# Shaping an antibody Fv against MoeB

The starting design is an antibody Fv that has no reliably predicted way of sitting on its target, the molybdopterin biosynthesis protein MoeB from Stappiaceae. All structures and binding changes here are computed by a model, and none is measured.

The target, possibly a single domain of the protein: MKISKLFSLFARFDRLSPGDAYEGSLRGDVTIIDVRTPNEWKATGSPKSSRRICQNDKDFEAAVLGLLEAAPDTTLALSCLSGSRAKSAARRLRKVGLTNLKIVEGGISKWVQGGLPVDT

The starting Fv: VH: EVQLVESGAEVKKPGSSVKVSCMASGGTFSKDVFSWVRQAPGQGLEWMGGIFAITGTINYAQKFQGRVTITADASTSTVYMELSSLRSEDTAVYYCARLTDSGNDDSDSAFMDVWGQGTTVTVSS VL: QSALTQPASLSGSPGQSITISCSGSSSDDVMSYAISWYQQHPGKAPKLIIYDDSKRPSGVSDRLSGSKSGTTASLTISGLQAEDEADYYCSSLSSSEPGVFGGGTKLTVL

Here is the predicted structure of the unmutated complex.
Amino acid sequence: MKISKLFSLFARFDRLSPGDAYEGSLRGDVTIIDVRTPNEWKATGSPKSSRRICQNDKDFEAAVLGLLEAAPDTTLALSCLSGSRAKSAARRLRKVGLTNLKIVEGGISKWVQGGLPVDT
Amino acid sequence: EVQLVESGAEVKKPGSSVKVSCMASGGTFSKDVFSWVRQAPGQGLEWMGGIFAITGTINYAQKFQGRVTITADASTSTVYMELSSLRSEDTAVYYCARLTDSGNDDSDSAFMDVWGQGTTVTVSS
Amino acid sequence: QSALTQPASLSGSPGQSITISCSGSSSDDVMSYAISWYQQHPGKAPKLIIYDDSKRPSGVSDRLSGSKSGTTASLTISGLQAEDEADYYCSSLSSSEPGVFGGGTKLTVL
Repeated sequence: MKISKLFSLFARFDRLSPGDAYEGSLRGDVTIIDVRTPNEWKATGSPKSSRRICQNDKDFEAAVLGLLEAAPDTTLALSCLSGSRAKSAARRLRKVGLTNLKIVEGGISKWVQGGLPVDT
Repeated sequence: EVQLVESGAEVKKPGSSVKVSCMASGGTFSKDVFSWVRQAPGQGLEWMGGIFAITGTINYAQKFQGRVTITADASTSTVYMELSSLRSEDTAVYYCARLTDSGNDDSDSAFMDVWGQGTTVTVSS
Repeated sequence: QSALTQPASLSGSPGQSITISCSGSSSDDVMSYAISWYQQHPGKAPKLIIYDDSKRPSGVSDRLSGSKSGTTASLTISGLQAEDEADYYCSSLSSSEPGVFGGGTKLTVL
């Protein structure tokens, strides 16, 4: 059986529901990254326990890699407003060698809609 | 703009090996995936294998498994393809190409957007 | 034998439209993925002309269009011109290989 090692670079990302991402973060299995802008963080808050790292920062990839030094086995779950920016950010991280990446389905919008806690 | 420049033409004897180089410029070499594709005279394109330069992740086409070795050297931004145990049917033009996607997360896709000029390898006794 | 099947040759007259087909077998997953098309003139490297089934890279004429329906992808060239005379290859990925090519179609403009 042949497994295409390169196929994974072009495959779609797995998703986590906001609830599953939150529960994983409480267990320490998931690290949620809010990739939105600082103005957006001020306007809405961020998913509780998330790390705020704007994808537009020149040091975005380095900041995320720094998180893995402390928790190398954590699943990185990227969150934005609704999902599309998170996918773009995840793709950039995949290109620097990260593979344990998921998307928080529906971003902060679905998070709030589901009644999950927010950090201001 | 990425450009790919391959090494010059080669004439080889059956049973020997050939190593073709492909130097990339104008991009971020370590973040790119590179493929090798060959074309025998009058024939179609055959994918031989590829490499993700930053992790060293490699995939070989089943037809070439065991005879092909693909490597990358980030210090020179160069990808290599070595084909061993050459036969006359290995006479072909060997292309390197960058394998990429459009960033469309709604589909699994890959395509070769930049190609080298090709390296002619002739295997004759 | 390729998992992607193309006609070996086609011909058309200047000004006409032609369509080149690219079909996958039901036993392969190649048509589950986006199709790309390459144009190759004699003595030249292949050139990407269509990606993601229907998108054109910058600098590729809008006379070239791609589509996919079911297990068949199509490349259509409208307003056929002499410079369209070339070999055309479809390509996709599979779970085992990220680069699967069709057998190619030689297009002649008469």

Numbering runs sequentially along each chain rather than following an antibody scheme. Binder residues carry VH or VL, and all others belong to the target.

## CDR-H3 and CDR-L3

Step 1 combines VH T100V and VH D108P, and predicted affinity rises. The Fv now has a credible pose, with both residues in CDR-H3: VH P108 rests against target R12, while VH V100 only grazes target F10. Proline may stiffen the loop in a useful shape, but neither replacement is tested alone, so the credit cannot be divided. Both carry forward.

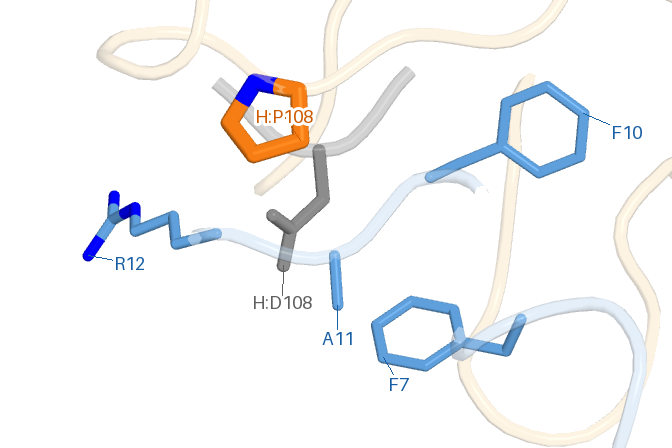
VH D108P near target F10, A11 and R12, with the old side chain in gray, the new one in orange and target residues in blue. Here and below, any dashes link polar atoms that lie close in one sampled model; the description keeps to bonds found in a majority of the models.

Step 2, VL P98V in CDR-L3, leaves predicted affinity about the same. The proline contacts target L6, and valine reaches F7 as well. Elsewhere, VH N59 picks up target S4, but VH D101 loses its salt bridge to target R91. The gains and the loss may cancel, and the best design so far keeps its proline.

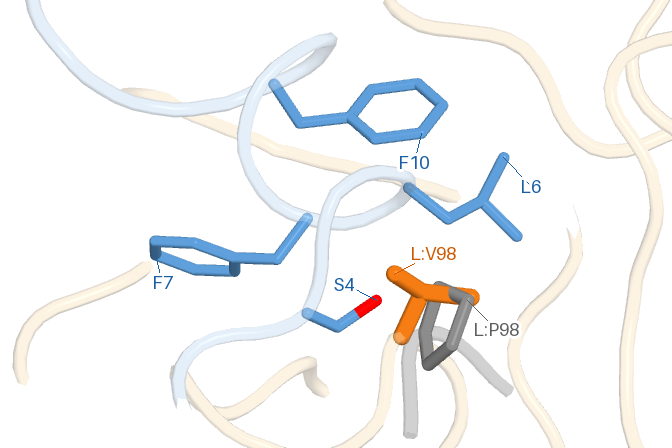
VL P98V with target S4, L6, F7 and F10.

## CDR-H1

Step 3 tries VH V33Y, which is predicted to bind far worse. Valine lies against target L6 and F10, whereas the tyrosine variant has no dependable pose. A likely reading is that this hydrophobic spot has too little room for an aromatic ring. Valine stays.

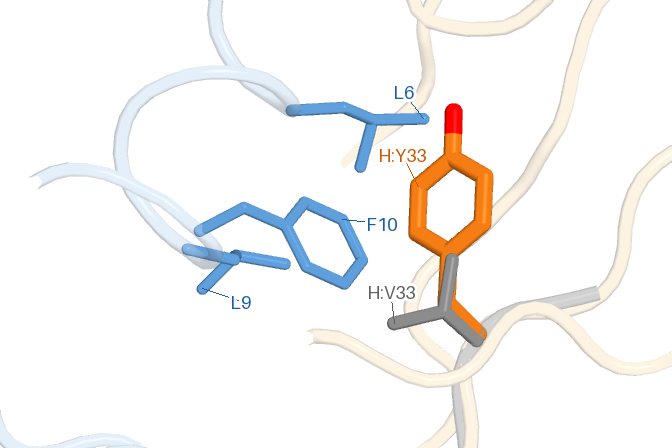
VH V33Y overlaid on the earlier design's pose, beside target L6, L9 and F10.

## Across CDR-H2, CDR-H3 and CDR-L3

Step 4 brings in VH I54L, VH D105M and VL S95R, giving a better predicted binder. In CDR-H2, leucine meets target V96 just as isoleucine does. In CDR-H3, VH D105 contacts target K87 and forms a salt bridge with R91. Methionine gives up that charge pair but lies against both residues and F13, plausibly because the long stems of lysine and arginine offer nonpolar surface.

In CDR-L3, VL R95 keeps the serine's backbone hydrogen bond to the target S4 backbone and adds contact with M1 and F7. Meanwhile, VH D101 gains a salt bridge to target K95, VH N59 meets target S4, and VH K31 loses target V96. All three replacements are kept, though their individual contributions are unknown.

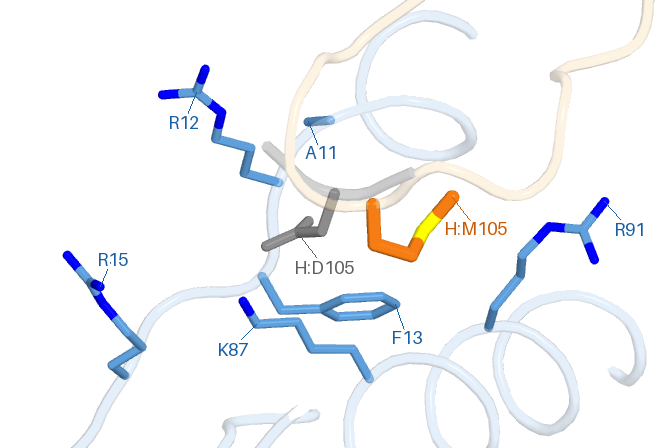
VH D105M among target R12, F13, R15, K87 and R91.

Step 5 returns to VL P98V, and this time it is predicted to stabilize the complex. Valine again adds target F7 to the proline's contact with L6. VH M105 slips off target K87, but no salt bridge is lost, which may explain the difference from step 2. The value of a replacement can depend on the rest of the design. Valine joins the best design so far.

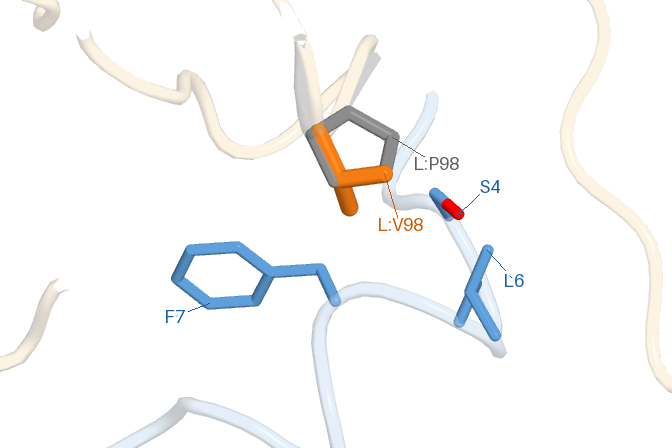
VL P98V beside target S4, L6 and F7.

## Around target K95 and V96

With VH L54F in step 6, predicted affinity falls. Phenylalanine contacts target V96 as leucine does and finds no new partner, while VL L93 loses its contact with target F10. The bulkier ring may nudge the Fv enough to loosen packing elsewhere. Leucine is retained.

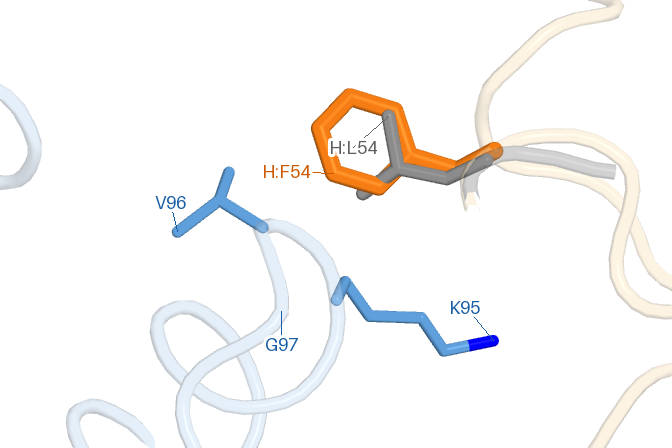
VH L54F next to target K95, V96 and G97.

Step 7, VH K31S in CDR-H1, makes no appreciable difference to predicted binding. Both lysine and serine only brush target K95, so neither length nor charge seems to matter much here. The replacement is not kept.

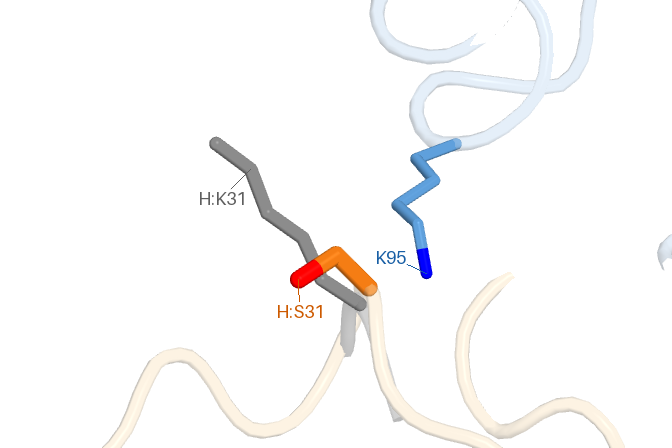
VH K31S and target K95.

## CDR-H2 and neighboring loops

In step 8, VH G50S is predicted to bind better. Serine, like glycine, makes only marginal contact with target L6, and the one change elsewhere is that VH V33 loses target F10. These contacts do not explain the gain. Serine might steady the base of CDR-H2, though that is a guess. It carries forward.

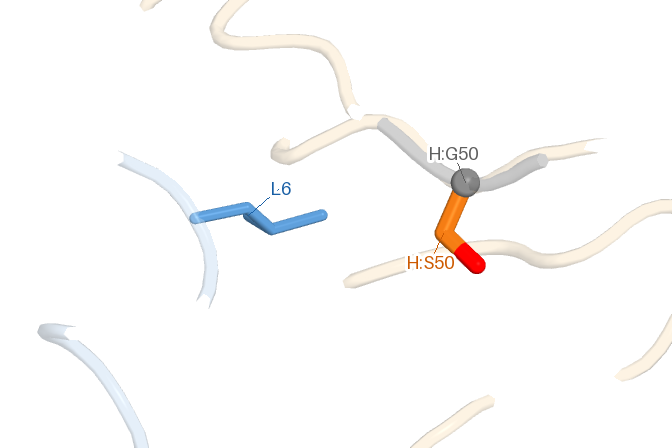
VH G50S near target L6.

Step 9, VH L54R, yields a poorer predicted binder. Arginine preserves the contact with target V96 and even adds a hydrogen bond to its backbone. That bond may not repay the cost of confining a flexible, charged side chain against valine. Together with step 6, this suggests that a medium-sized aliphatic residue suits the position, and leucine stays.

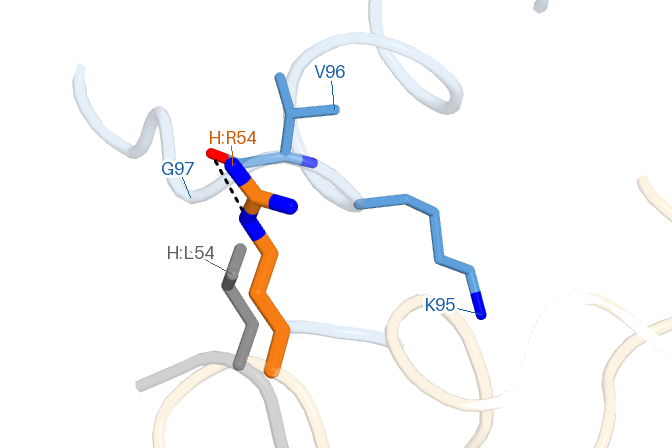
VH L54R with target K95, V96 and G97.

Step 10 combines VH V33L, VH L54A and VL L93Q, and predicted affinity falls sharply. Beforehand, VH V33 touches target L6, VH L54 touches V96, and VL L93 touches F7 and F10. Afterward, the Fv cannot be placed reliably. The replacements respectively enlarge, shrink and add polarity to a hydrophobic side chain at the interface, so any or all could be responsible. None is kept.

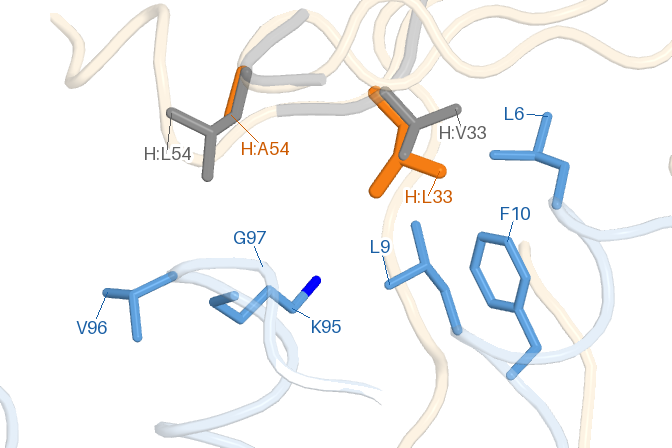
VH V33L and VH L54A overlaid on the earlier design's pose, with target L6, L9, F10, K95 and V96.

## Near target F10 and L6

Step 11, VH S109Y in CDR-H3, is predicted to destabilize the complex greatly. Tyrosine, like serine, hardly reaches target F10. VH V33 regains contact with F10, but VH D101 loses its salt bridge to target K95, and the backbone hydrogen bond between VH D106 and target R12 disappears. The ring probably distorts the loop, costing its neighbors their polar contacts. Serine remains.

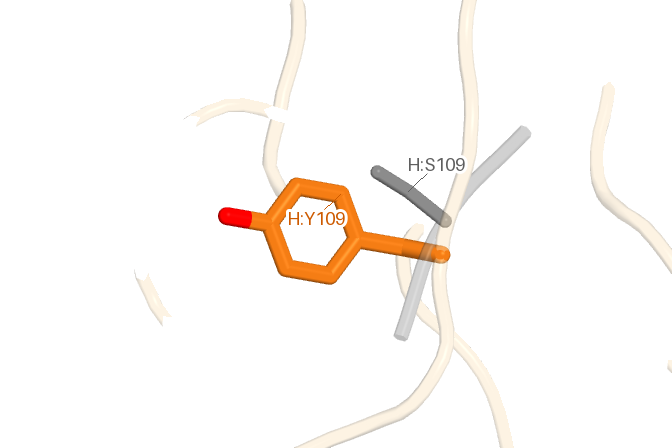
VH S109Y, with no target residue close enough to be drawn.

Step 12 makes VH S50N, a far poorer predicted binder. Serine sits just within reach of target L6, and with asparagine no trustworthy pose emerges. Since serine also outperforms glycine, the site may have room for a small side chain and little more. The best design so far is unchanged.

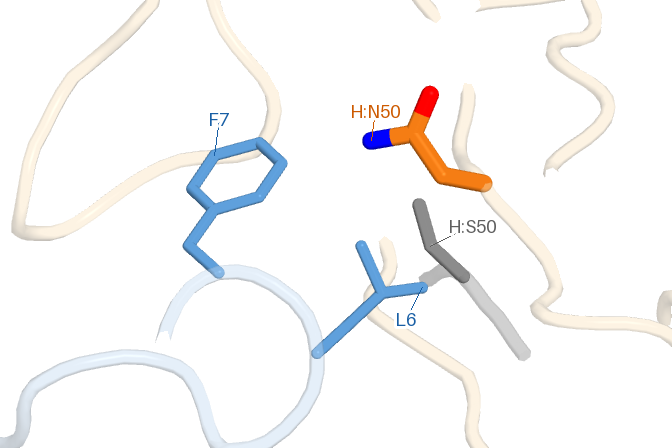
VH S50N beside target L6 and F7.

## The target's N-terminus and its K87 and R91 patch

After VL S96K in step 13, predicted affinity holds about level. This CDR-L3 serine skims target M1, K2 and S4, while lysine settles against M1. Chain ends are often mobile, which may be why the closer contact earns nothing. The replacement is dropped.

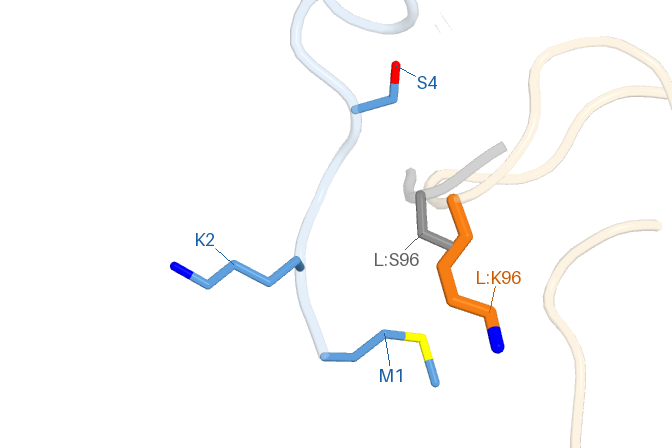
VL S96K with target M1, K2 and S4.

Step 14 pairs VH G103W with VL S94V and is predicted to bind much worse. In CDR-H3, glycine scarcely meets target R91, and tryptophan only grazes K87 and R91. In CDR-L3, the serine's faint contact with target F7 gives way to no consistent contact for valine.

Elsewhere, VL S32 gains a backbone hydrogen bond with target R12, and VL V98 reaches F10. However, VH L54 loses target V96, and VH M105 loses F13 and R91. This looks like a shift of the interface, which cannot be pinned on either replacement alone. Neither is kept.

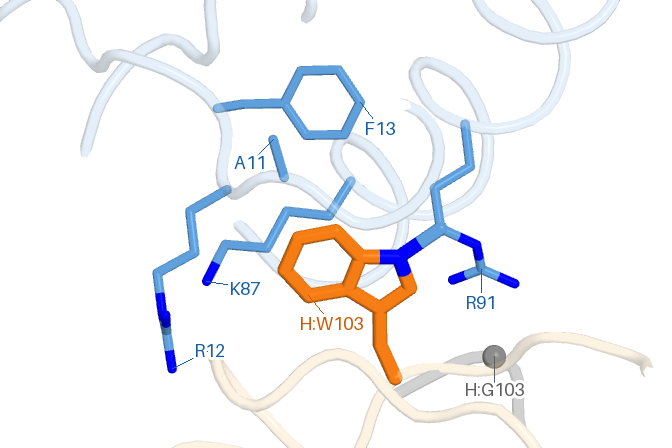
VH G103W with target A11, R12, F13, K87 and R91.

## The whole interface

The best design overall is the one from step 8: VH: EVQLVESGAEVKKPGSSVKVSCMASGGTFSKDVFSWVRQAPGQGLEWMGSIFALTGTINYAQKFQGRVTITADASTSTVYMELSSLRSEDTAVYYCARLVDSGNMDSPSAFMDVWGQGTTVTVSS VL: QSALTQPASLSGSPGQSITISCSGSSSDDVMSYAISWYQQHPGKAPKLIIYDDSKRPSGVSDRLSGSKSGTTASLTISGLQAEDEADYYCSSLSRSEVGVFGGGTKLTVL

It carries VH G50S, I54L, T100V, D105M and D108P, along with VL S95R and P98V. It is predicted to bind far better than the start, with moderate confidence in the modelled interface.

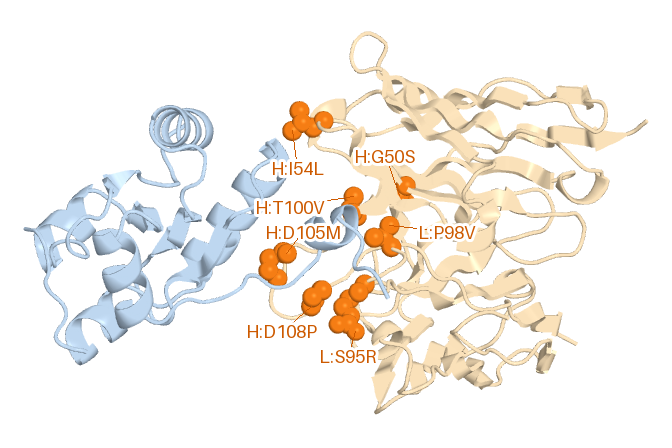
The final complex, with the target in pale blue, the binder in pale orange and side chains that differ from the start as orange spheres.

The predictions favor hydrophobic cover for the target helix bearing L6, F7 and F10. VH V33 and VL V98 meet L6; VL Y33, VL L93 and VL V98 meet F7; and VH L99, VH M105, VH A110 and VL L93 gather around F10. Nearby, VL R95 lies along target I3 and F7 and bonds to S4 through its backbone, while VH P108 rests on A11 and R12.

Along target K87 to V96, the favored design mixes acidic and nonpolar side chains. VH D101 pairs with R91 and K95, and VH D106 with K87. VH M105 lies against R91, VH F52 against K95, and the aliphatic VH L54 against V96.

The predictions also favor modest size, with valine at VH 33 and serine at VH 50 and VH 109. They argue against tyrosine at VH 33 or VH 109, asparagine at VH 50, and phenylalanine or arginine at VH 54. Above all, they favor replacements that leave the CDR-H3 salt bridges of VH D101 and the surrounding hydrophobic packing largely in place.